# Designing a nanobody against a CBS domain protein

The starting nanobody covers a largely helical surface of a CBS domain protein from Planctomycetia, where hydrophobic side chains lie among charged ones. All structures and binding effects here come from computation, and none should be taken as an experimental result.

Target sequence: MGTASTTPSALRVSSVMQHPVVKLHETDSIQDAVDQLNENHVSALPVVNDDDQLVGILTVTDLLRLVQDAEQSLEDRMTVYENCFWLTELIRDTLGNNEVTTAMSSKPVTAKPDDPLQRVANLMLDHQVHHIPITTEGKQLVGMVSSVDFVRLAATPA

Starting nanobody: DVQLVESGGGSVQAGGSLRLSCAASGRTSSINALAWFRQAPGKEREFVVAIILRRGSTSYADSVKGRFTISVDNAKDTVYLQMNSLKPEDTAVYYCAAITLTSVTRKLRFYWGLGTQVTVSS

The predicted pose of the binder on its target:
């Protein structure tokens, strides 16, 4: 710590990434995902299969899009006053019971533990994402970096 | 896709009863709700009743509450409408509807039957 550069370009992903990583399984429900996001105070969770291989990432933005898409359908379909309640109930019940794979990003931008941290920052800016899952060979999930990790680094006294 | 076939319509005197059936076929596992709508001559199609299949929750239009009852076969392939205490204003073509919420488009889709005529004479 004393002699090493503290700029993001000098650090490796493995030194900053969150590990062990809180994760979802591909068969978890969207309601399970909401619970996990709330319990862990995070806005995204990586999704894995039975072999701990990354299959996607689920974000709060994905959940908002899901609700927006479903509510747009209501505006196109029915006389509003007699039909709104049961259709809204149907949307909430169906979406919460679906597996996370129906809402997640299935091709998330990823990085490796040995990557320079600056590469992750550039990926976040270029792809307009705030979370980068960290994988090894065979898509094995080993960590995650979020924009909060960069905020934490910036907040640390020199 | 989903195909729906209604039956059980007919003529009945006011105060009488009818039982409508709707058999669903095709991709029935994708159905999230089943409903009945009706359309009287010169009027818009109006909601009668729906059932959300996963929870079994029902919603009835105010004009039919206490008189009509929706039910579903345990296999979810057939929905019924028991219509009691029928009134002349219940005269309409009754349509079965299946509602899906596809995970791909995340939009509601309605599938309609061809309808069955119900006539209630005074």
């Amino acid at each position: 710590m004393g002699t090493a550069s503290t700029t993001p370009s000098a650090l490796r992903v493995s030194s900053v990434m969150q590990h062990p990583v809180v994760k979802l399984h591909e068969t978890d429900s969207i309601q399970d995902a909401v619970d996990q996001l709330n319990e862990n105070h995070v806005s995204a969770l990586p999704v894995v299969n039975d072999d701990d291989q990354l299959v996607g990432i689920l974000t709060v933005t994905d959940l908002l899009r899901l609700v927006q898409d479903a509510e747009q359908s209501l505006e196109d379909r029915m006389t509003v006053y007699e039909n709104c309640f049961w259709l809204t109930e149907l949307i909430r019940d169906t979406l919460g019971n679906n597996e996370v794979t129906t809402a997640m990003s299935s091709k998330p931008v990823t990085a490796k533990p040995d990557d320079p941290l600056q590469r992750v920052a550039n990926l976040m800016l270029d792809h307009q994402v705030h979370h980068i899952p960290i994988t090894t060979e065979g898509k094995q999930l080993v960590g995650m970096v979020s924009s909060v990790d960069f905020v934490r680094l910036a907040a640390t006294p020199a | 896709d989903v195909q729906l076939v209604e039956s059980g319509g007919g003529s009945v005197q006011a105060g009488g009863s009818l039982r409508l059936s709707c058999a669903a076929s095709g991709r029935t596992s994708s159905i999230n709700a089943l409903a009945w709508f009706r359309q009287a001559p010169g009027k818009e199609r109006e909601f009668v009743v729906a059932i959300i299949l996963r929870r079994g929750s029902t919603s009835y239009a105010d004009s039919v509450k206490g008189r009509f009852t929706i039910s579903v076969d345990n296999a979810k392939d057939t929905v019924y409408l028991q219509m009691n205490s029928l009134k002349p204003e219940d005269t309409a073509v009754y349509y079965c509807a299946a509602i899906t919420l596809t995970s791909v488009t995340r939009k509601l889709r309605f599938y309609w039957g061809l309808g069955t005529q119900v006539t209630v004479s005074s």

Numbering runs sequentially along each chain and follows no antibody scheme. Each round mutates the nanobody and compares it with the parent sequence, the best design so far.

## Round 1

Problem: What happens with I52D in CDR2 and F110Y in CDR3?

Solution: Predicted binding is weaker. In the parent sequence, I52 rests against target E89 and L90, and F110 against target R77 and M78. The variant has no reliable pose. Aspartate may be repelled by E89, but the tyrosine's added hydroxyl could also be responsible.

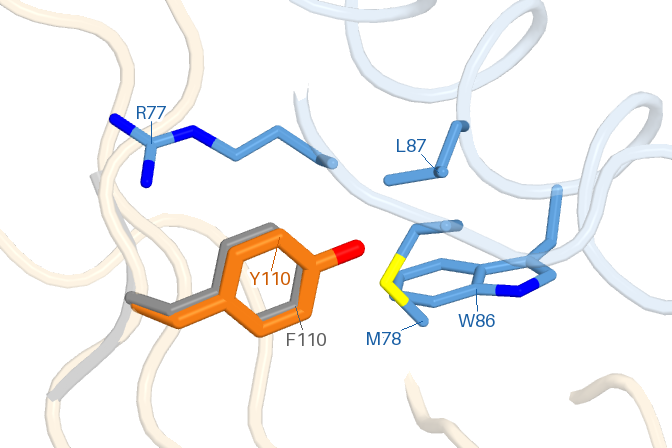
F110Y overlaid on the earlier pose near target R77, M78, W86 and L87, with the old side chain gray, the new one orange and target residues blue. These views use one predicted model apiece and draw its polar contacts as dashes; the discussion ignores those that don't recur across predictions.

## Round 2

Problem: How does I99H in CDR3 affect the complex?

Solution: The mutation is predicted to be deleterious. I99 lies against target W86 and L90, and with histidine the binding arrangement becomes uncertain. A polar ring is probably a poor substitute for a branched hydrocarbon on this oily patch.

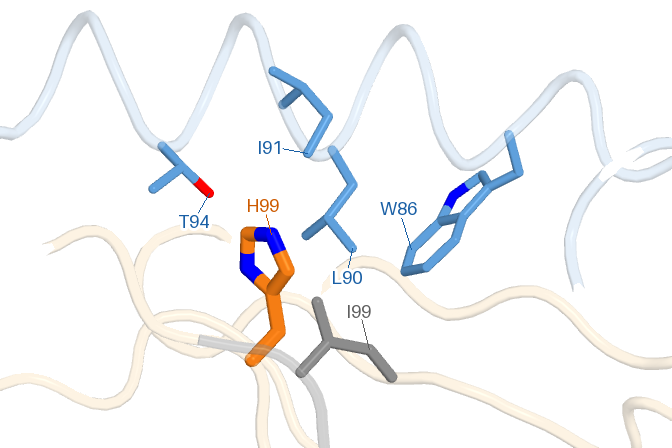
I99H beside target W86, L90, I91 and T94.

## Round 3

Problem: What follows from combining L34Y in CDR1, I52R in CDR2 and R106Q in CDR3?

Solution: Predicted affinity is higher, and this variant becomes the parent sequence. R52 keeps the contacts with target E89 and L90 and adds a salt bridge to D93. R106 sat near the like-charged target R65, whereas Q106 touches L95 and hydrogen-bonds to N98. Position 34 makes no lasting contact either way.

The pose also shifts. Binder L108 now pairs its backbone with target L66 and Q68, and F110 meets V67, W86 and L87. Binder R54 loses its salt bridge to D93, and S57 its hydrogen bond to E89. Better charge matching may explain the gain, though no mutation can be credited alone.

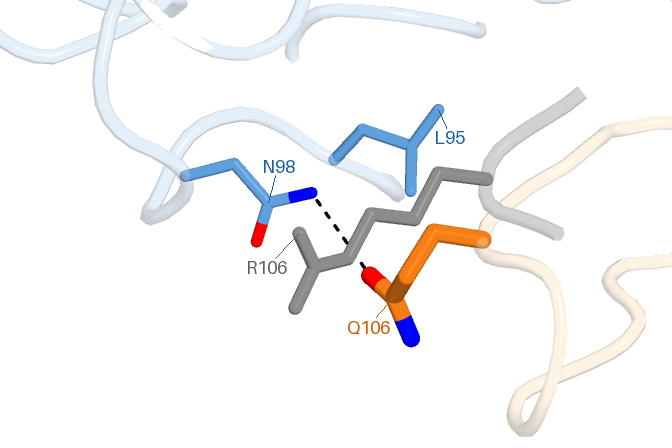
R106Q near target L95 and N98, with the old binder overlaid on the new pose.

## Round 4

Problem: How does the nanobody fare with R52L, Q106L and F110H?

Solution: The modelled interaction gets much weaker, and no dependable pose emerges. Leucines cannot form R52's salt bridge to target D93 or Q106's hydrogen bond to N98, and histidine brings polarity to F110's hydrophobic site. Any of these could contribute.

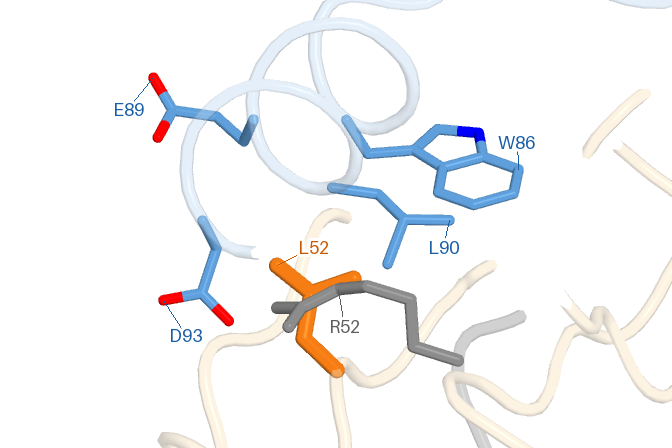
R52L beside target W86, E89, L90 and D93.

## Round 5

Problem: What do I99H, L101Y and R109K do together in CDR3?

Solution: They are predicted to destabilize the complex greatly. The parent sequence sets I99 against target W86 and L90, L101 against L95 and R109 against Q68, while the variant cannot be placed with confidence. I99H is a suspect after round 2, leaving the other two effects unknown.

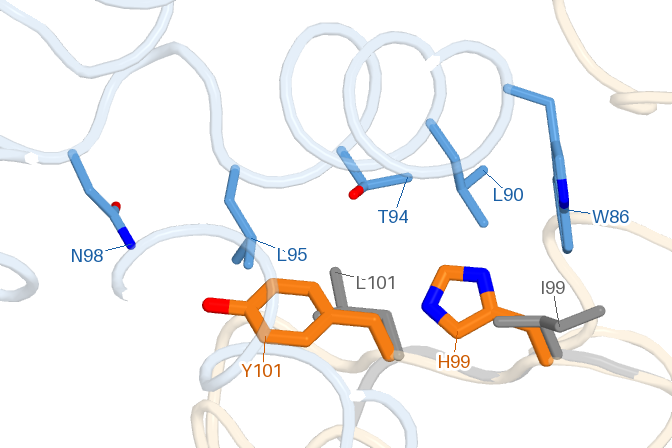
L101Y and I99H overlaid on the earlier pose near target W86, L90, T94, L95 and N98.

## Round 6

Problem: What is the effect of a smaller side chain, I99A?

Solution: Predicted binding is far weaker, with no settled pose. Alanine is nonpolar but probably too short to cover target W86 and L90. Taken with the histidine result, this suggests that position 99 needs both bulk and hydrophobicity.

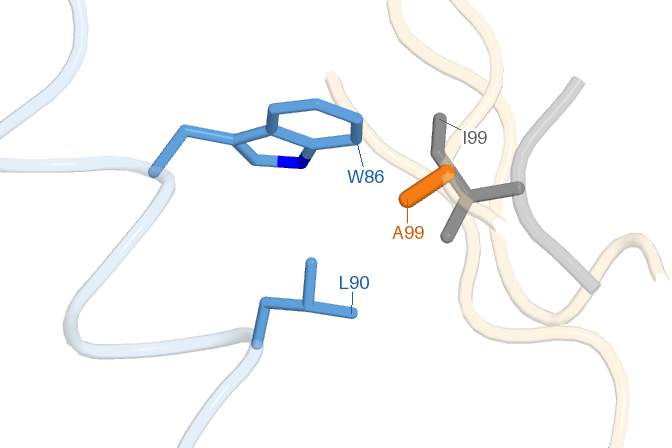
I99A beside target W86 and L90.

## Round 7

Problem: Does K107R in CDR3 change anything?

Solution: It is predicted to be neutral, and K107 stays. Lysine hydrogen-bonds to the backbone of target R65 and leans on L66, whereas arginine only grazes them. Those side-chain contacts appear to add little.

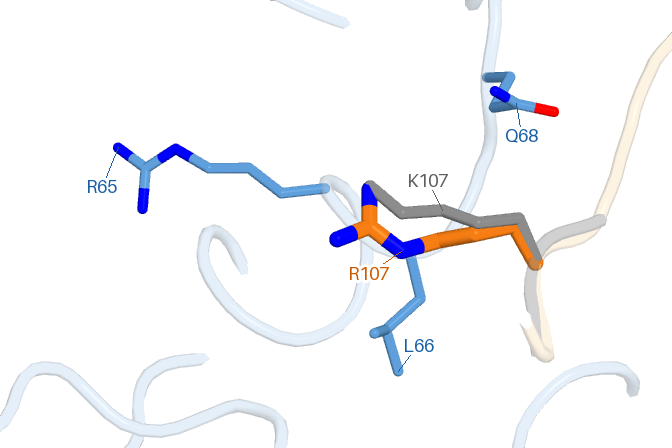
K107R near target R65, L66 and Q68.

## Round 8

Problem: How does the complex respond to L108K in CDR3?

Solution: Predicted affinity is much lower, and the pose is uncertain. Besides its backbone hydrogen bonds, L108 nestles among target V67, L90 and I91. Burying a charge among these hydrocarbons is likely to be costly.

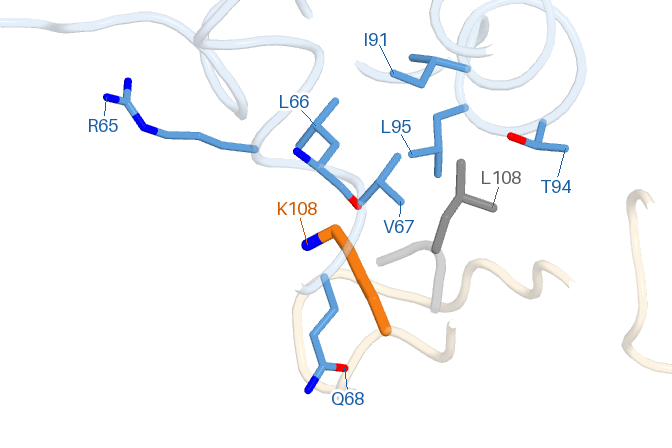
L108K overlaid on the earlier pose near target L66, V67, Q68, I91 and L95.

## Round 9

Problem: What results from R55Y in CDR2 together with L108W?

Solution: The pair is predicted to be strongly deleterious, leaving no trustworthy pose. Tyrosine cannot keep R55's salt bridge to target D93, though it removes a positive charge near R92. Tryptophan may be too large for L108's site, but the two effects cannot be separated.

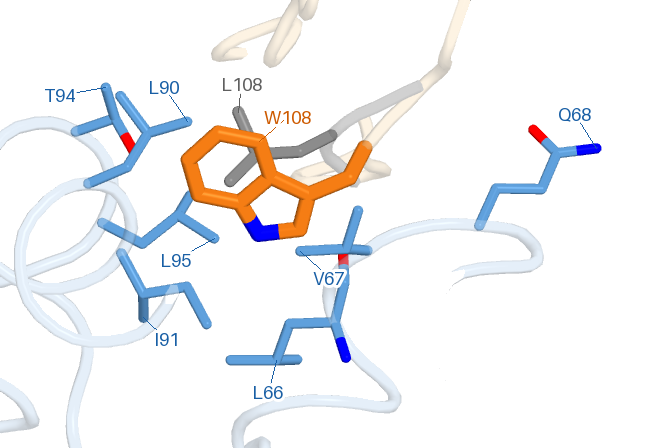
L108W overlaid on the earlier pose near target V67, L90, I91 and L95.

## Round 10

Problem: What if L108W is paired with A50I in CDR2?

Solution: Predicted binding is again far weaker, with no clear placement. A50 sits against target W86, where isoleucine could cause crowding. L108W is common to this round and the previous one, which points to a size limit at 108 without proving it.

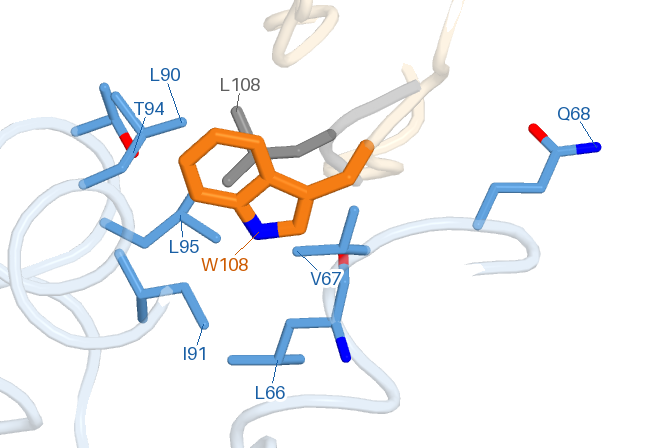
L108W overlaid on the earlier pose beside target L66, V67, Q68, L90 and I91.

## Round 11

Problem: What comes of R54H and R55H in CDR2?

Solution: Predicted affinity is about the same, so the parent sequence stays. Position 54 loses its hydrogen bond to the backbone of target D93, and H55 only brushes D93 where arginine made a salt bridge. Relief of repulsion from target R92 may offset these losses.

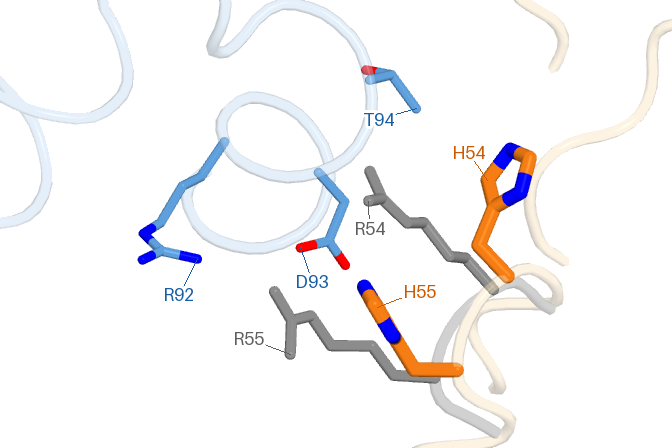
R54H and R55H near target R92, D93 and T94.

## Round 12

Problem: What does T102D in CDR3 do?

Solution: The mutation is predicted to be beneficial and is carried forward. Neither threonine nor aspartate touches the target consistently, so the contacts do not explain the gain. An effect on loop shape or overall charge is possible.

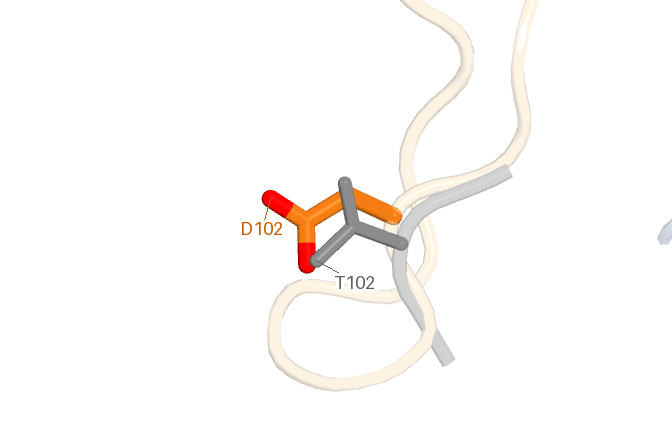
T102D, with no target residue close enough to be drawn.

## Round 13

Problem: What is the effect of R52L on its own?

Solution: The modelled interaction gets far weaker, and the pose is no longer reliable. Leucine might still touch target L90, but it cannot pair with D93. The starting design managed with isoleucine here, so the reliance on arginine probably belongs to the shifted pose.

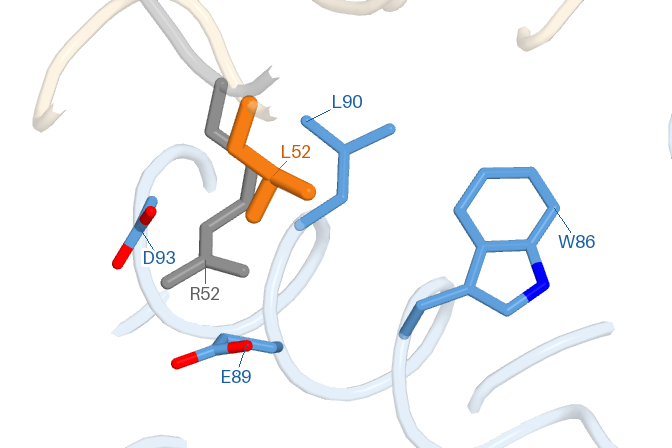
R52L near target W86, E89, L90 and D93.

## Round 14

Problem: How do R55K, R109P and F110Y perform together?

Solution: Predicted binding is much weaker, and the variant finds no convincing pose. Lysine preserves the charge that R55 offers target D93. R109 hardly contacts Q68, but proline could distort the neighbouring backbone, and tyrosine adds a hydroxyl near target V67, W86 and L87. The cause remains unresolved.

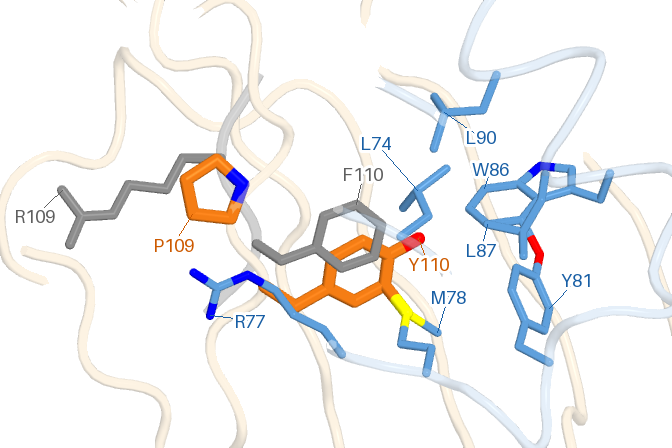
F110Y and R109P near target Y81, W86, L87 and L90.

## Round 15

Problem: What happens with R109W in CDR3?

Solution: It is predicted to stabilize the complex and joins the parent sequence. Where arginine just skims target Q68, tryptophan lies along Q68, D69 and A70, its broad ring plausibly covering more surface. Binder Y111 also gains contact with A70, and R54 hydrogen-bonds to the backbone of target D93.

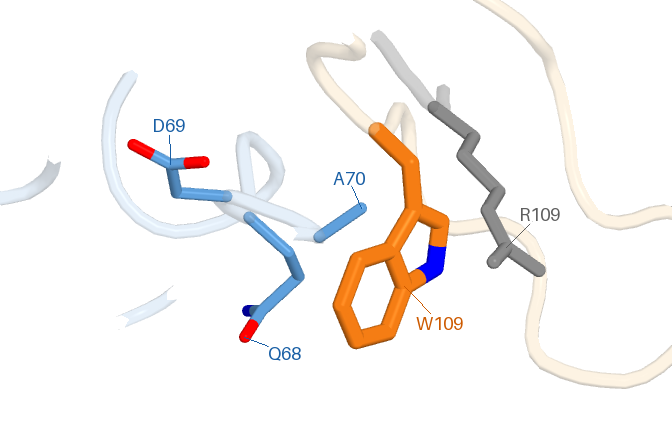
R109W beside target Q68, D69 and A70.

## Round 16

Problem: What do R54Q in CDR2 and T100S in CDR3 do as a pair?

Solution: Predicted binding is stronger, and both are kept. Q54 gives up the hydrogen bond to the backbone of target D93, and position 100 has no steady contact before or after. Binder L108 newly reaches target T94, hinting at a closer fit, but the contacts give no clear explanation.

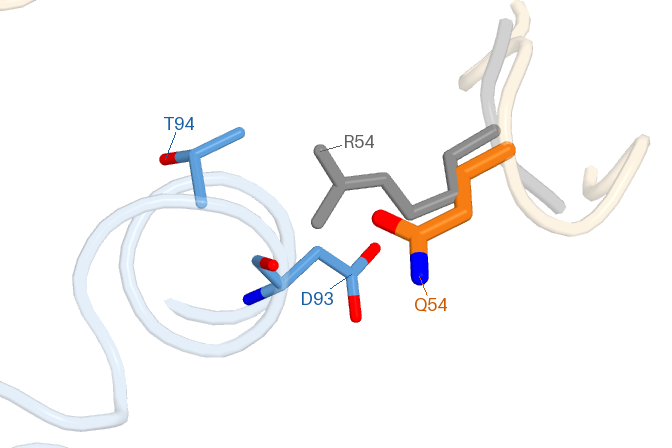
R54Q near target D93 and T94.

## Round 17

Problem: How does F110E affect the complex?

Solution: Predicted affinity is far lower, with no credible pose. F110 sits among target V67, Y81, W86 and L87, while its backbone hydrogen-bonds to Q68 and A70. Glutamate probably fills this hydrophobic pocket poorly and buries a charge there.

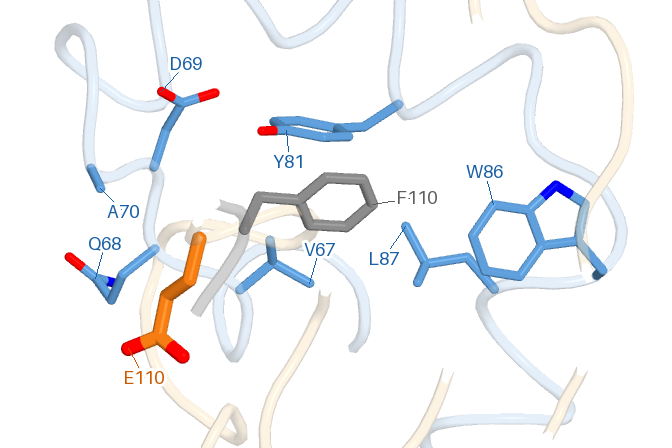
F110E overlaid on the earlier pose near target V67, Y81, W86 and L87.

## What this target wants from a binder

The best design comes from round 16 and carries L34Y, I52R, R54Q, T100S, T102D, R106Q and R109W. Its predicted binding is far stronger than that of the starting nanobody, and its interface is modelled with confidence.

Final nanobody: DVQLVESGGGSVQAGGSLRLSCAASGRTSSINAYAWFRQAPGKEREFVVAIRLQRGSTSYADSVKGRFTISVDNAKDTVYLQMNSLKPEDTAVYYCAAISLDSVTQKLWFYWGLGTQVTVSS

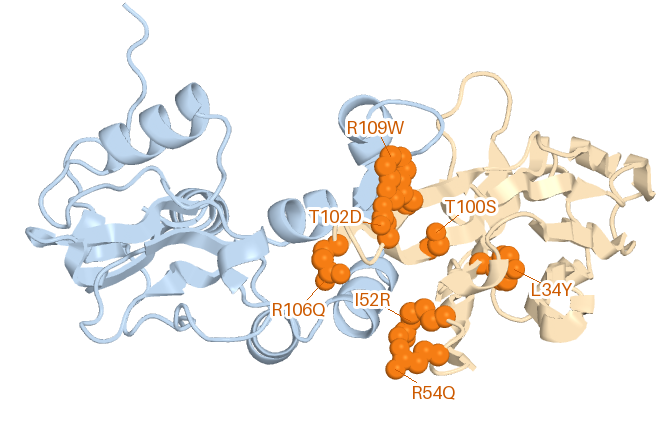
The final complex, with the target pale blue, the binder pale orange and side chains that differ from the start as orange spheres.

The predictions favor a well-fitted hydrophobic core: binder I99 on target W86 and L90, L108 among V67, L90 and I91, and F110 against V67, Y81, W86 and L87. Binder residues 108 and 110 also pair their backbones with the target's stretch from L66 to A70, and a broad tryptophan at 109 lies alongside.

Around that core, the predictions favor arginine at binder position 52, bridging to target D93. Glutamine at 106, aspartate at 102 and the Q54 and S100 pair accompany predicted gains, though their individual roles are uncertain. The arginines at 54 and 55 appear replaceable, and 107 accepts either lysine or arginine.

The predictions argue against charge at 108 or 110, a small or polar residue at 99, and leucine at 52. Tryptophan at 108 and tyrosine or histidine at 110 also look unpromising, although they are tested only alongside other mutations.